# A nanobody against a phage tail assembly protein

A glutamate sits on a helix of the target, a phage tail assembly protein from Moraxellaceae, and hydrogen-bonds to both a tyrosine and a tryptophan of our starting nanobody. Every structure and binding effect here is a computational prediction, not a measurement.

Target sequence: MSNQNQNTANPTHLVAEQLNTHTMIVLKFPIKNGLGETVSELKMRRAKVGDLRTVGQMKNEMEQELALFACLTGLVPEDLDLLDTADYKQIQDTFRKFSE

Starting binder: EVQLVESGGGLVQAGGSLRLSCAASGFTFSDLYMGWYRQAPGKQRVVVASISWVKNTNYPDSVKGRFTISRDNAKNTVYLQMNSLKPEDTAVYYCAKEYGFRPWEIHWGQGTQVTVSS

A model of the two together, with the target as the first chain:
Amino acid sequence: MSNQNQNTANPTHLVAEQLNTHTMIVLKFPIKNGLGETVSELKMRRAKVGDLRTVGQMKNEMEQELALFACLTGLVPEDLDLLDTADYKQIQDTFRKFSE
Amino acid sequence: EVQLVESGGGLVQAGGSLRLSCAASGFTFSDLYMGWYRQAPGKQRVVVASISWVKNTNYPDSVKGRFTISRDNAKNTVYLQMNSLKPEDTAVYYCAKEYGFRPWEIHWGQGTQVTVSS
Repeated sequence: MSNQNQNTANPTHLVAEQLNTHTMIVLKFPIKNGLGETVSELKMRRAKVGDLRTVGQMKNEMEQELALFACLTGLVPEDLDLLDTADYKQIQDTFRKFSE
Repeated sequence: EVQLVESGGGLVQAGGSLRLSCAASGFTFSDLYMGWYRQAPGKQRVVVASISWVKNTNYPDSVKGRFTISRDNAKNTVYLQMNSLKPEDTAVYYCAKEYGFRPWEIHWGQGTQVTVSS
């Protein structure tokens, strides 16, 4: 069995590893990022308290959510704006499942 | 200040339908999430419908297919259409304003009683 993690070859590390915390989202409407690369899927990590504290300093609730999702999916803000609303709904649904 | 006023509750026979309304004031239509919760006697308050600012809706399995949430942002009003009602749906129903990623920050209405008789 692979000890696959984004950035480690060793057996289990809890600090930087996100075992069973990532969700893959297949985009219905792929986008091209700022580098011209086609993005057809997102790897979304679970939110941590630090993420919530960071975005909670913003006054606008919509900007808080957009900033949080950009952080969790690894998209830059400009690329997040390119998503079809059907795919944005997938991100919202995935985030809601994190609190289950 | 945020105010939420529910209406449309009442007594209905099993299999019947009701439409709940929630008039919101004290905030703008740019709210991220609105929802409906219910609390049966002696039970915890639980979500039965939510709707986001992009109109993404979510329902627990117990009501999926029977309940429909919708929103009219111009009127700051949220609706819950309840069809095929069962005695188990008997509860006080509350409208809620939510912040999505901060589920502990919820503003509640006063509640409206729904009673489903056999």

Numbering runs sequentially along each chain rather than by an antibody scheme. Every swap is made in the binder, and each mutant is built on and compared with the current lead.

## The helical face and its rim

What would you expect from Lys55Asp with Phe101Ile? Lys55, in CDR2, grazes target Lys89, while Phe101, in CDR3, rests against target Gln64, Glu65, Leu68 and Phe95.

Result: Expect stronger binding, probably; this becomes the current lead. Ile101 trades target Phe95 for Leu52, Asp55 stays peripheral, and binder Trp53 gains packing against target Glu65 and Leu66. Either swap could be responsible.

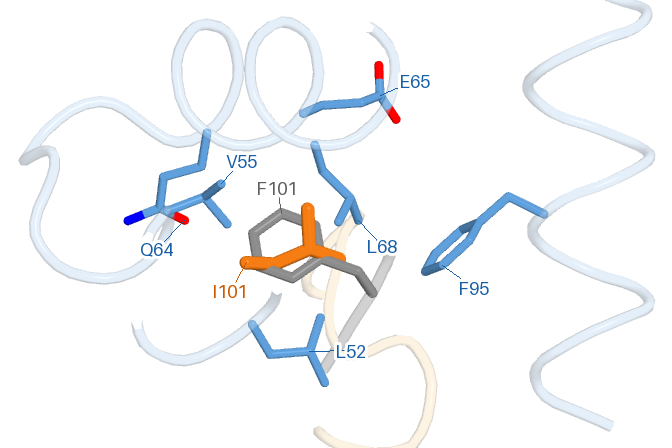
Phe101Ile, old side chain gray and new orange, with target Leu52, Gln64, Glu65, Leu68 and Phe95 in blue. Each close-up shows one of several predicted models, with close polar atoms joined by dashes; a bond that most other predictions lack is treated as absent in the text.

Does Asn58Arg with Ile101Leu leave binding increased, decreased or unchanged? Asn58, in CDR2, hydrogen-bonds to target Asp93; Ile101 contacts target Leu52, Gln64, Glu65 and Leu68.

Result: Decreased, by prediction. Arg58 forms a salt bridge with target Asp93 but approaches the like charge of target Arg96. Leu101 gains target Phe95 while losing Leu52 and Glu65. Repulsion and altered fit may both contribute.

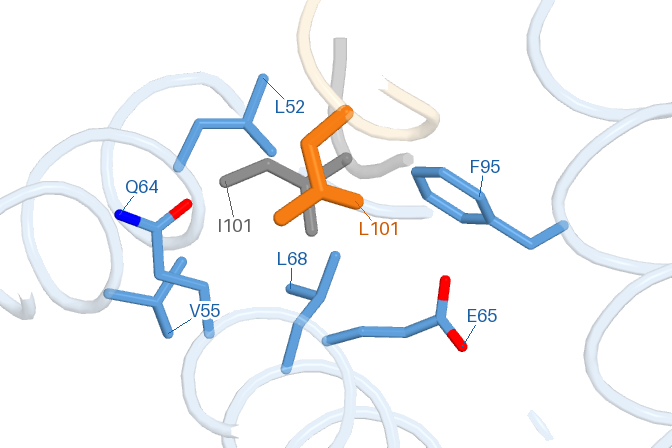
Ile101Leu beside target Leu52, Gln64, Glu65, Leu68 and Phe95.

What happens in the Ser52Asp, Pro103Glu mutant? Ser52, in CDR2, hydrogen-bonds to target Gln92; Pro103, in CDR3, lies against target Arg96 and Ser99.

Result: Predicted binding falls sharply. The binder cannot be placed reliably, so contacts cannot tell us which new acid matters.

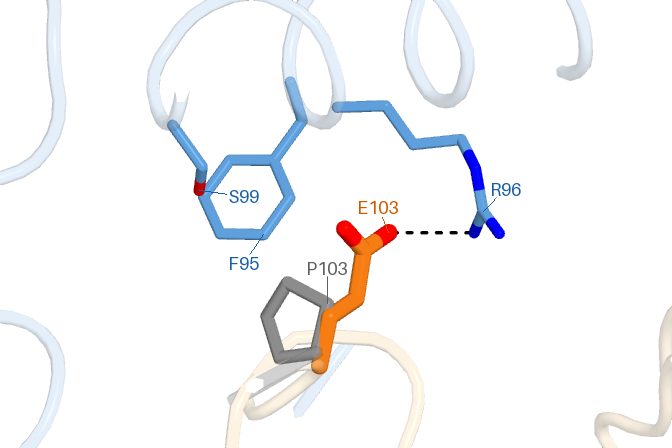
Pro103Glu near target Phe95, Arg96 and Ser99.

## The CDR2 loop

What would you expect from Asp55Gly, where the aspartate only brushes target Lys89?

Result: Expect much weaker binding. Gly55 makes no stable contact. Despite new contacts elsewhere, binder Asn56 loses its hydrogen bond to target Asp93, and binder Trp53 its packing against target Glu65. Glycine's flexibility may unsettle the loop.

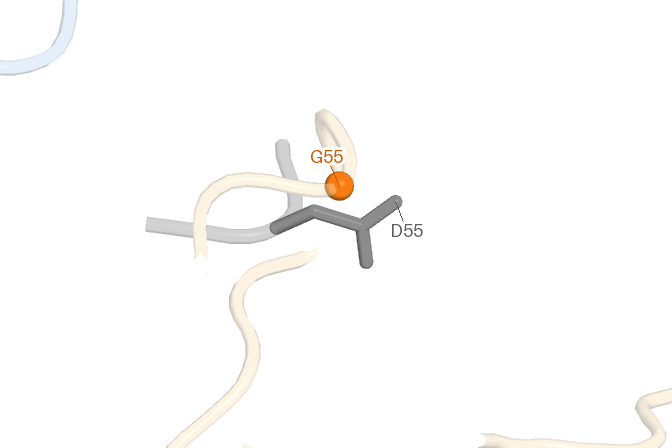
Asp55Gly, with no target residue near enough to draw.

How would you classify the effect of Trp53Phe? The tryptophan nestles among target Met62, Glu65, Leu66 and Tyr88, hydrogen-bonding to the glutamate.

Result: Computed binding is decreased. Phe53 loses target Leu66 and the hydrogen bond, plausibly because its ring is smaller and has no donor.

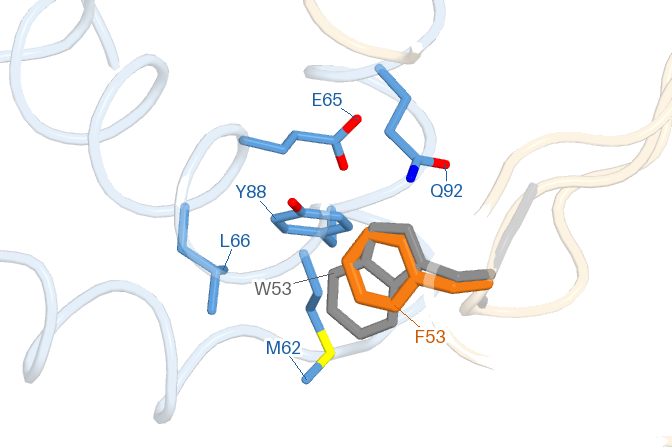
Trp53Phe among target Met62, Glu65, Leu66 and Tyr88.

What happens when Trp53Leu puts an aliphatic side chain among those same four target residues?

Result: Modelled binding drops steeply. Leu53 keeps only target Met62, and binder Asn58 loses its bond to target Asp93. Leucine seems too small to span this patch.

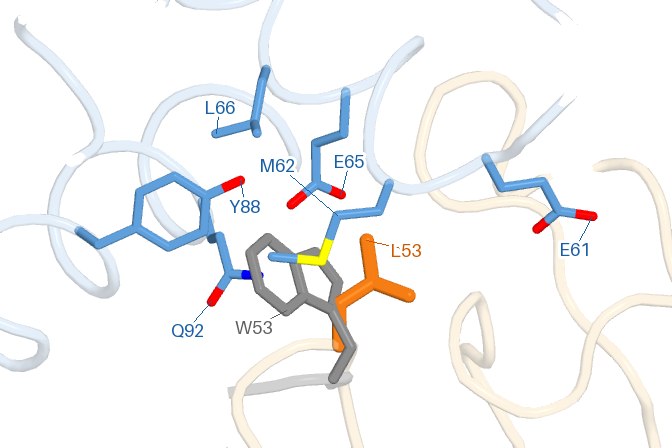
Trp53Leu among target Met62, Glu65, Leu66 and Tyr88.

## CDR1 and CDR3 along the helices

What would you expect from Asp31Phe with Ile101Tyr? Asp31, in CDR1, touches target Met62; Ile101 sits among target Leu52, Gln64, Glu65 and Leu68.

Result: Expect far weaker binding. No dependable bound arrangement emerges, so crowding by either ring is only a guess.

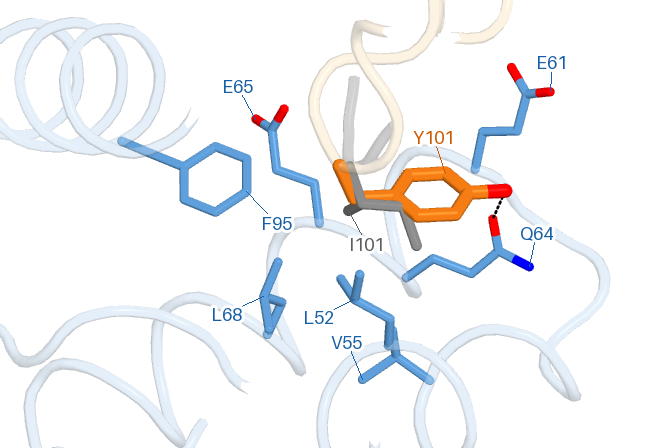
Ile101Tyr beside target Leu52, Gln64, Glu65, Leu68 and Phe95.

Is binding increased, decreased or unchanged by Lys97Gly? This CDR3 lysine forms a salt bridge with target Glu61.

Result: Greatly decreased, in the prediction, and the binder's placement becomes uncertain. Losing the charge pair is a likely cause, though glycine may also loosen the loop.

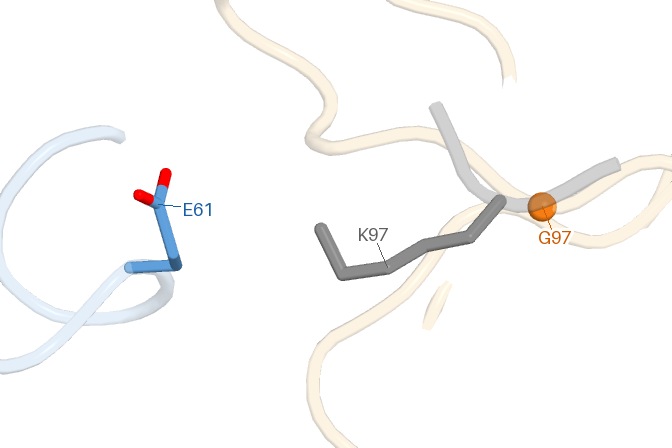
Lys97Gly opposite target Glu61.

What happens with Tyr99Asn, where the CDR3 tyrosine leans on target Glu61?

Result: Predicted binding goes up, making this the current lead. Asn99 only skims target Glu61 and Arg96, but binder Ile101 now reaches target Phe95. The smaller residue may let the loop settle more snugly.

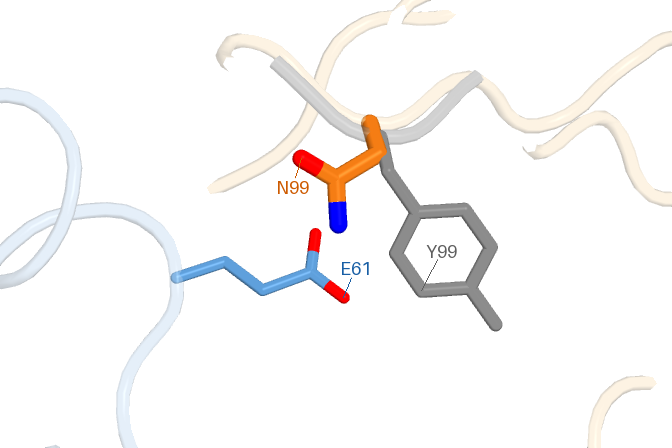
Tyr99Asn next to target Glu61.

What would you expect from Gly100Trp? This CDR3 glycine lightly touches target Glu65, Phe95 and Arg96.

Result: Expect weaker binding, likely. Trp100 presses against target Phe95 and Arg96, but amid several rearrangements binder Glu98 loses its salt bridge to that arginine, and binder Trp53 its packing against target Glu65. The bulk may displace more than it adds.

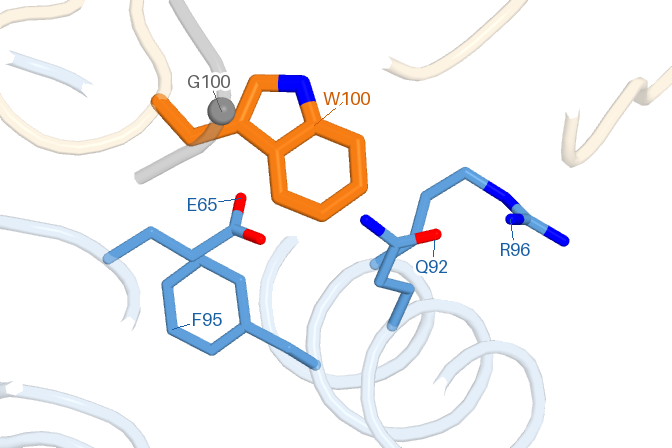
Gly100Trp near target Glu65, Gln92, Phe95 and Arg96.

## Around target Tyr88 and Lys89

How would you classify Val54Ala with Arg102Phe? Val54, in CDR2, rests on target Tyr88; Arg102, in CDR3, grazes target Gly56 and Gln64.

Result: Computed binding is greatly decreased. Phe102 meets target Leu52 and Gly56, but Ala54 scarcely reaches target Tyr88. Binder Ile101 loses target Leu52, and binder Asn56 its bonds to target Lys89 and Asp93. Either swap could drive these losses.

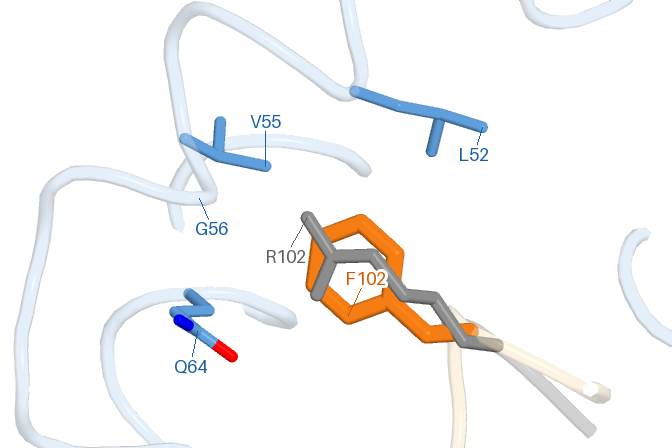
Arg102Phe beside target Leu52, Val55, Gly56 and Gln64.

What happens with Asn56Tyr and Arg102Leu? Asn56, in CDR2, hydrogen-bonds to target Gln92, Asp93 and the Lys89 backbone; Arg102 has only the light contacts just described.

Result: Predicted binding goes far down, with no trustworthy complex to inspect. Tyrosine may be unable to reproduce the compact amide's bonds, but its effect is not isolated.

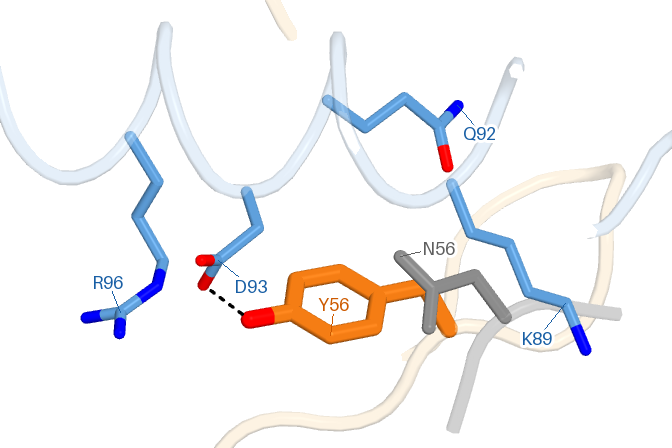
Asn56Tyr near target Lys89, Gln92, Asp93 and Arg96.

What would you expect from Trp53Tyr, replacing the indole that lies among target Met62, Glu65, Leu66 and Tyr88?

Result: Expect weaker binding. Tyr53 keeps only target Met62, so its hydroxyl apparently cannot stand in for the indole NH. Both aromatic replacements fare better than leucine, although tyrosine's own contacts do not explain why.

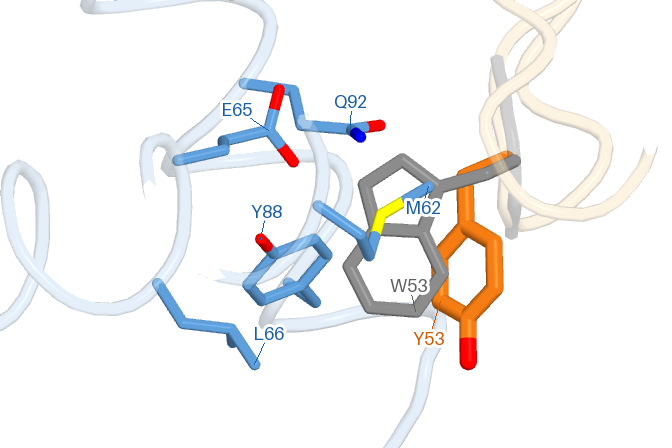
Trp53Tyr among target Met62, Glu65, Leu66 and Tyr88.

## CDR1 and the target's glutamates

Does Leu32Val increase binding, decrease it or leave it unchanged? This CDR1 leucine lies against target Glu61.

Result: Modelled binding is increased, and this becomes the current lead. Val32 hardly touches target Glu61, and binder Asn58 loses its bond to target Asp93. The contacts do not explain the gain.

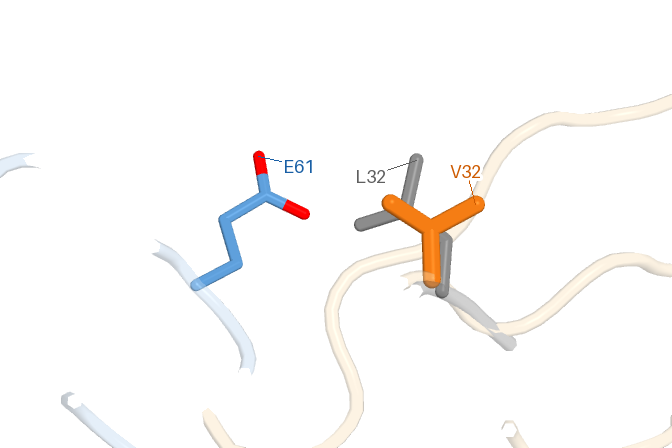
Leu32Val next to target Glu61.

What happens with Tyr33Asn and Asn58Tyr? Tyr33, in CDR1, rests on target Glu65 and hydrogen-bonds to it and to target Gln92; Asn58 now just brushes target Asp93 and Arg96.

Result: Predicted binding falls a long way. Asn33 keeps only the bond to target Glu65, Tyr58 leans on target Arg96, and binder Asp31, Trp53 and Ile101 all lose interactions. The original ring may brace the interface, though either swap could matter.

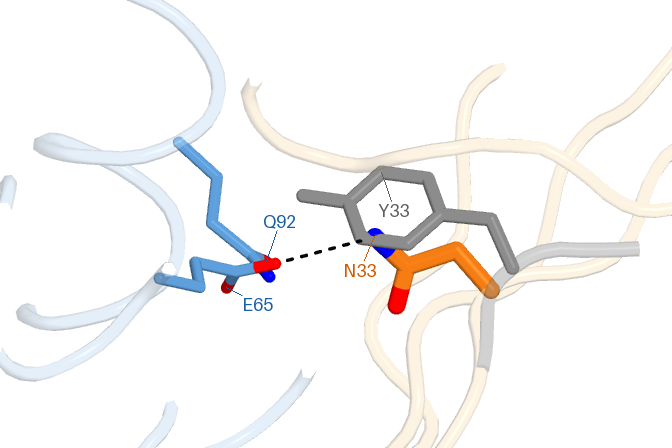
Tyr33Asn facing target Glu65 and Gln92.

## The CDR2 and CDR3 contact patches

What would you expect from Val54Ile? The valine now contacts target Tyr88 and Lys89.

Result: Expect stronger binding, probably; this becomes the current lead. Ile54 keeps both contacts and adds target Thr85, suggesting that its extra carbon fills available space.

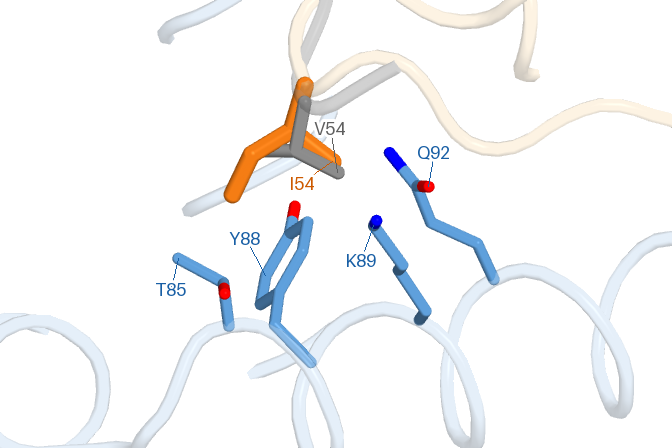
Val54Ile beside target Thr85, Tyr88, Lys89 and Gln92.

How would you classify Asn56Met with Ile101Leu? Asn56 hydrogen-bonds to target Gln92, Asp93 and the Lys89 backbone; Ile101 contacts target Leu52, Gln64, Glu65, Leu68 and Phe95.

Result: Predicted binding is greatly decreased. Met56 touches the same partners without hydrogen bonds, and Leu101 again misses target Leu52. Both losses plausibly contribute.

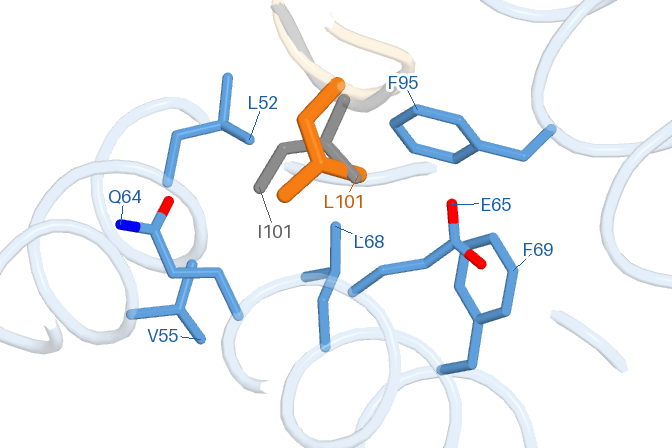
Ile101Leu among target Leu52, Gln64, Glu65, Leu68 and Phe95.

## The whole interface

The best design of the series carries Leu32Val, Val54Ile, Lys55Asp, Tyr99Asn and Phe101Ile. It ranks far above the start, with a confidently predicted interface.

Its sequence: EVQLVESGGGLVQAGGSLRLSCAASGFTFSDVYMGWYRQAPGKQRVVVASISWIDNTNYPDSVKGRFTISRDNAKNTVYLQMNSLKPEDTAVYYCAKENGIRPWEIHWGQGTQVTVSS

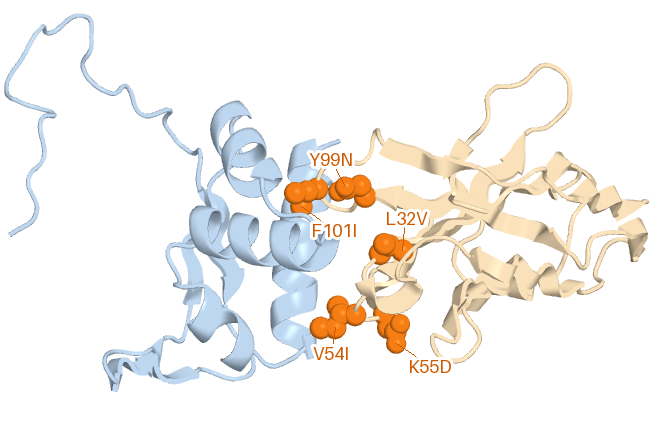
The final complex, target pale blue and binder pale orange, with side chains that differ from the start as orange spheres.

So what does this target want? The predictions favor hydrogen-bonding aromatics, binder Trp53 and probably Tyr33, around target Glu65, and a positive Lys97 opposite target Glu61. They also favor keeping the binder's small polar Ser52 and Asn56 by target Gln92 and Asp93, although these, like Tyr33, are changed only in double mutants.

For packing, they favor isoleucine at binder position 54, against target Thr85, Tyr88 and Lys89, and less certainly at binder position 101, between target Leu52 and Phe95. Smaller side chains suit binder positions 32 and 99. They disfavor glycine at 55 or 97, tryptophan at 100, and smaller replacements for the binder's Trp53.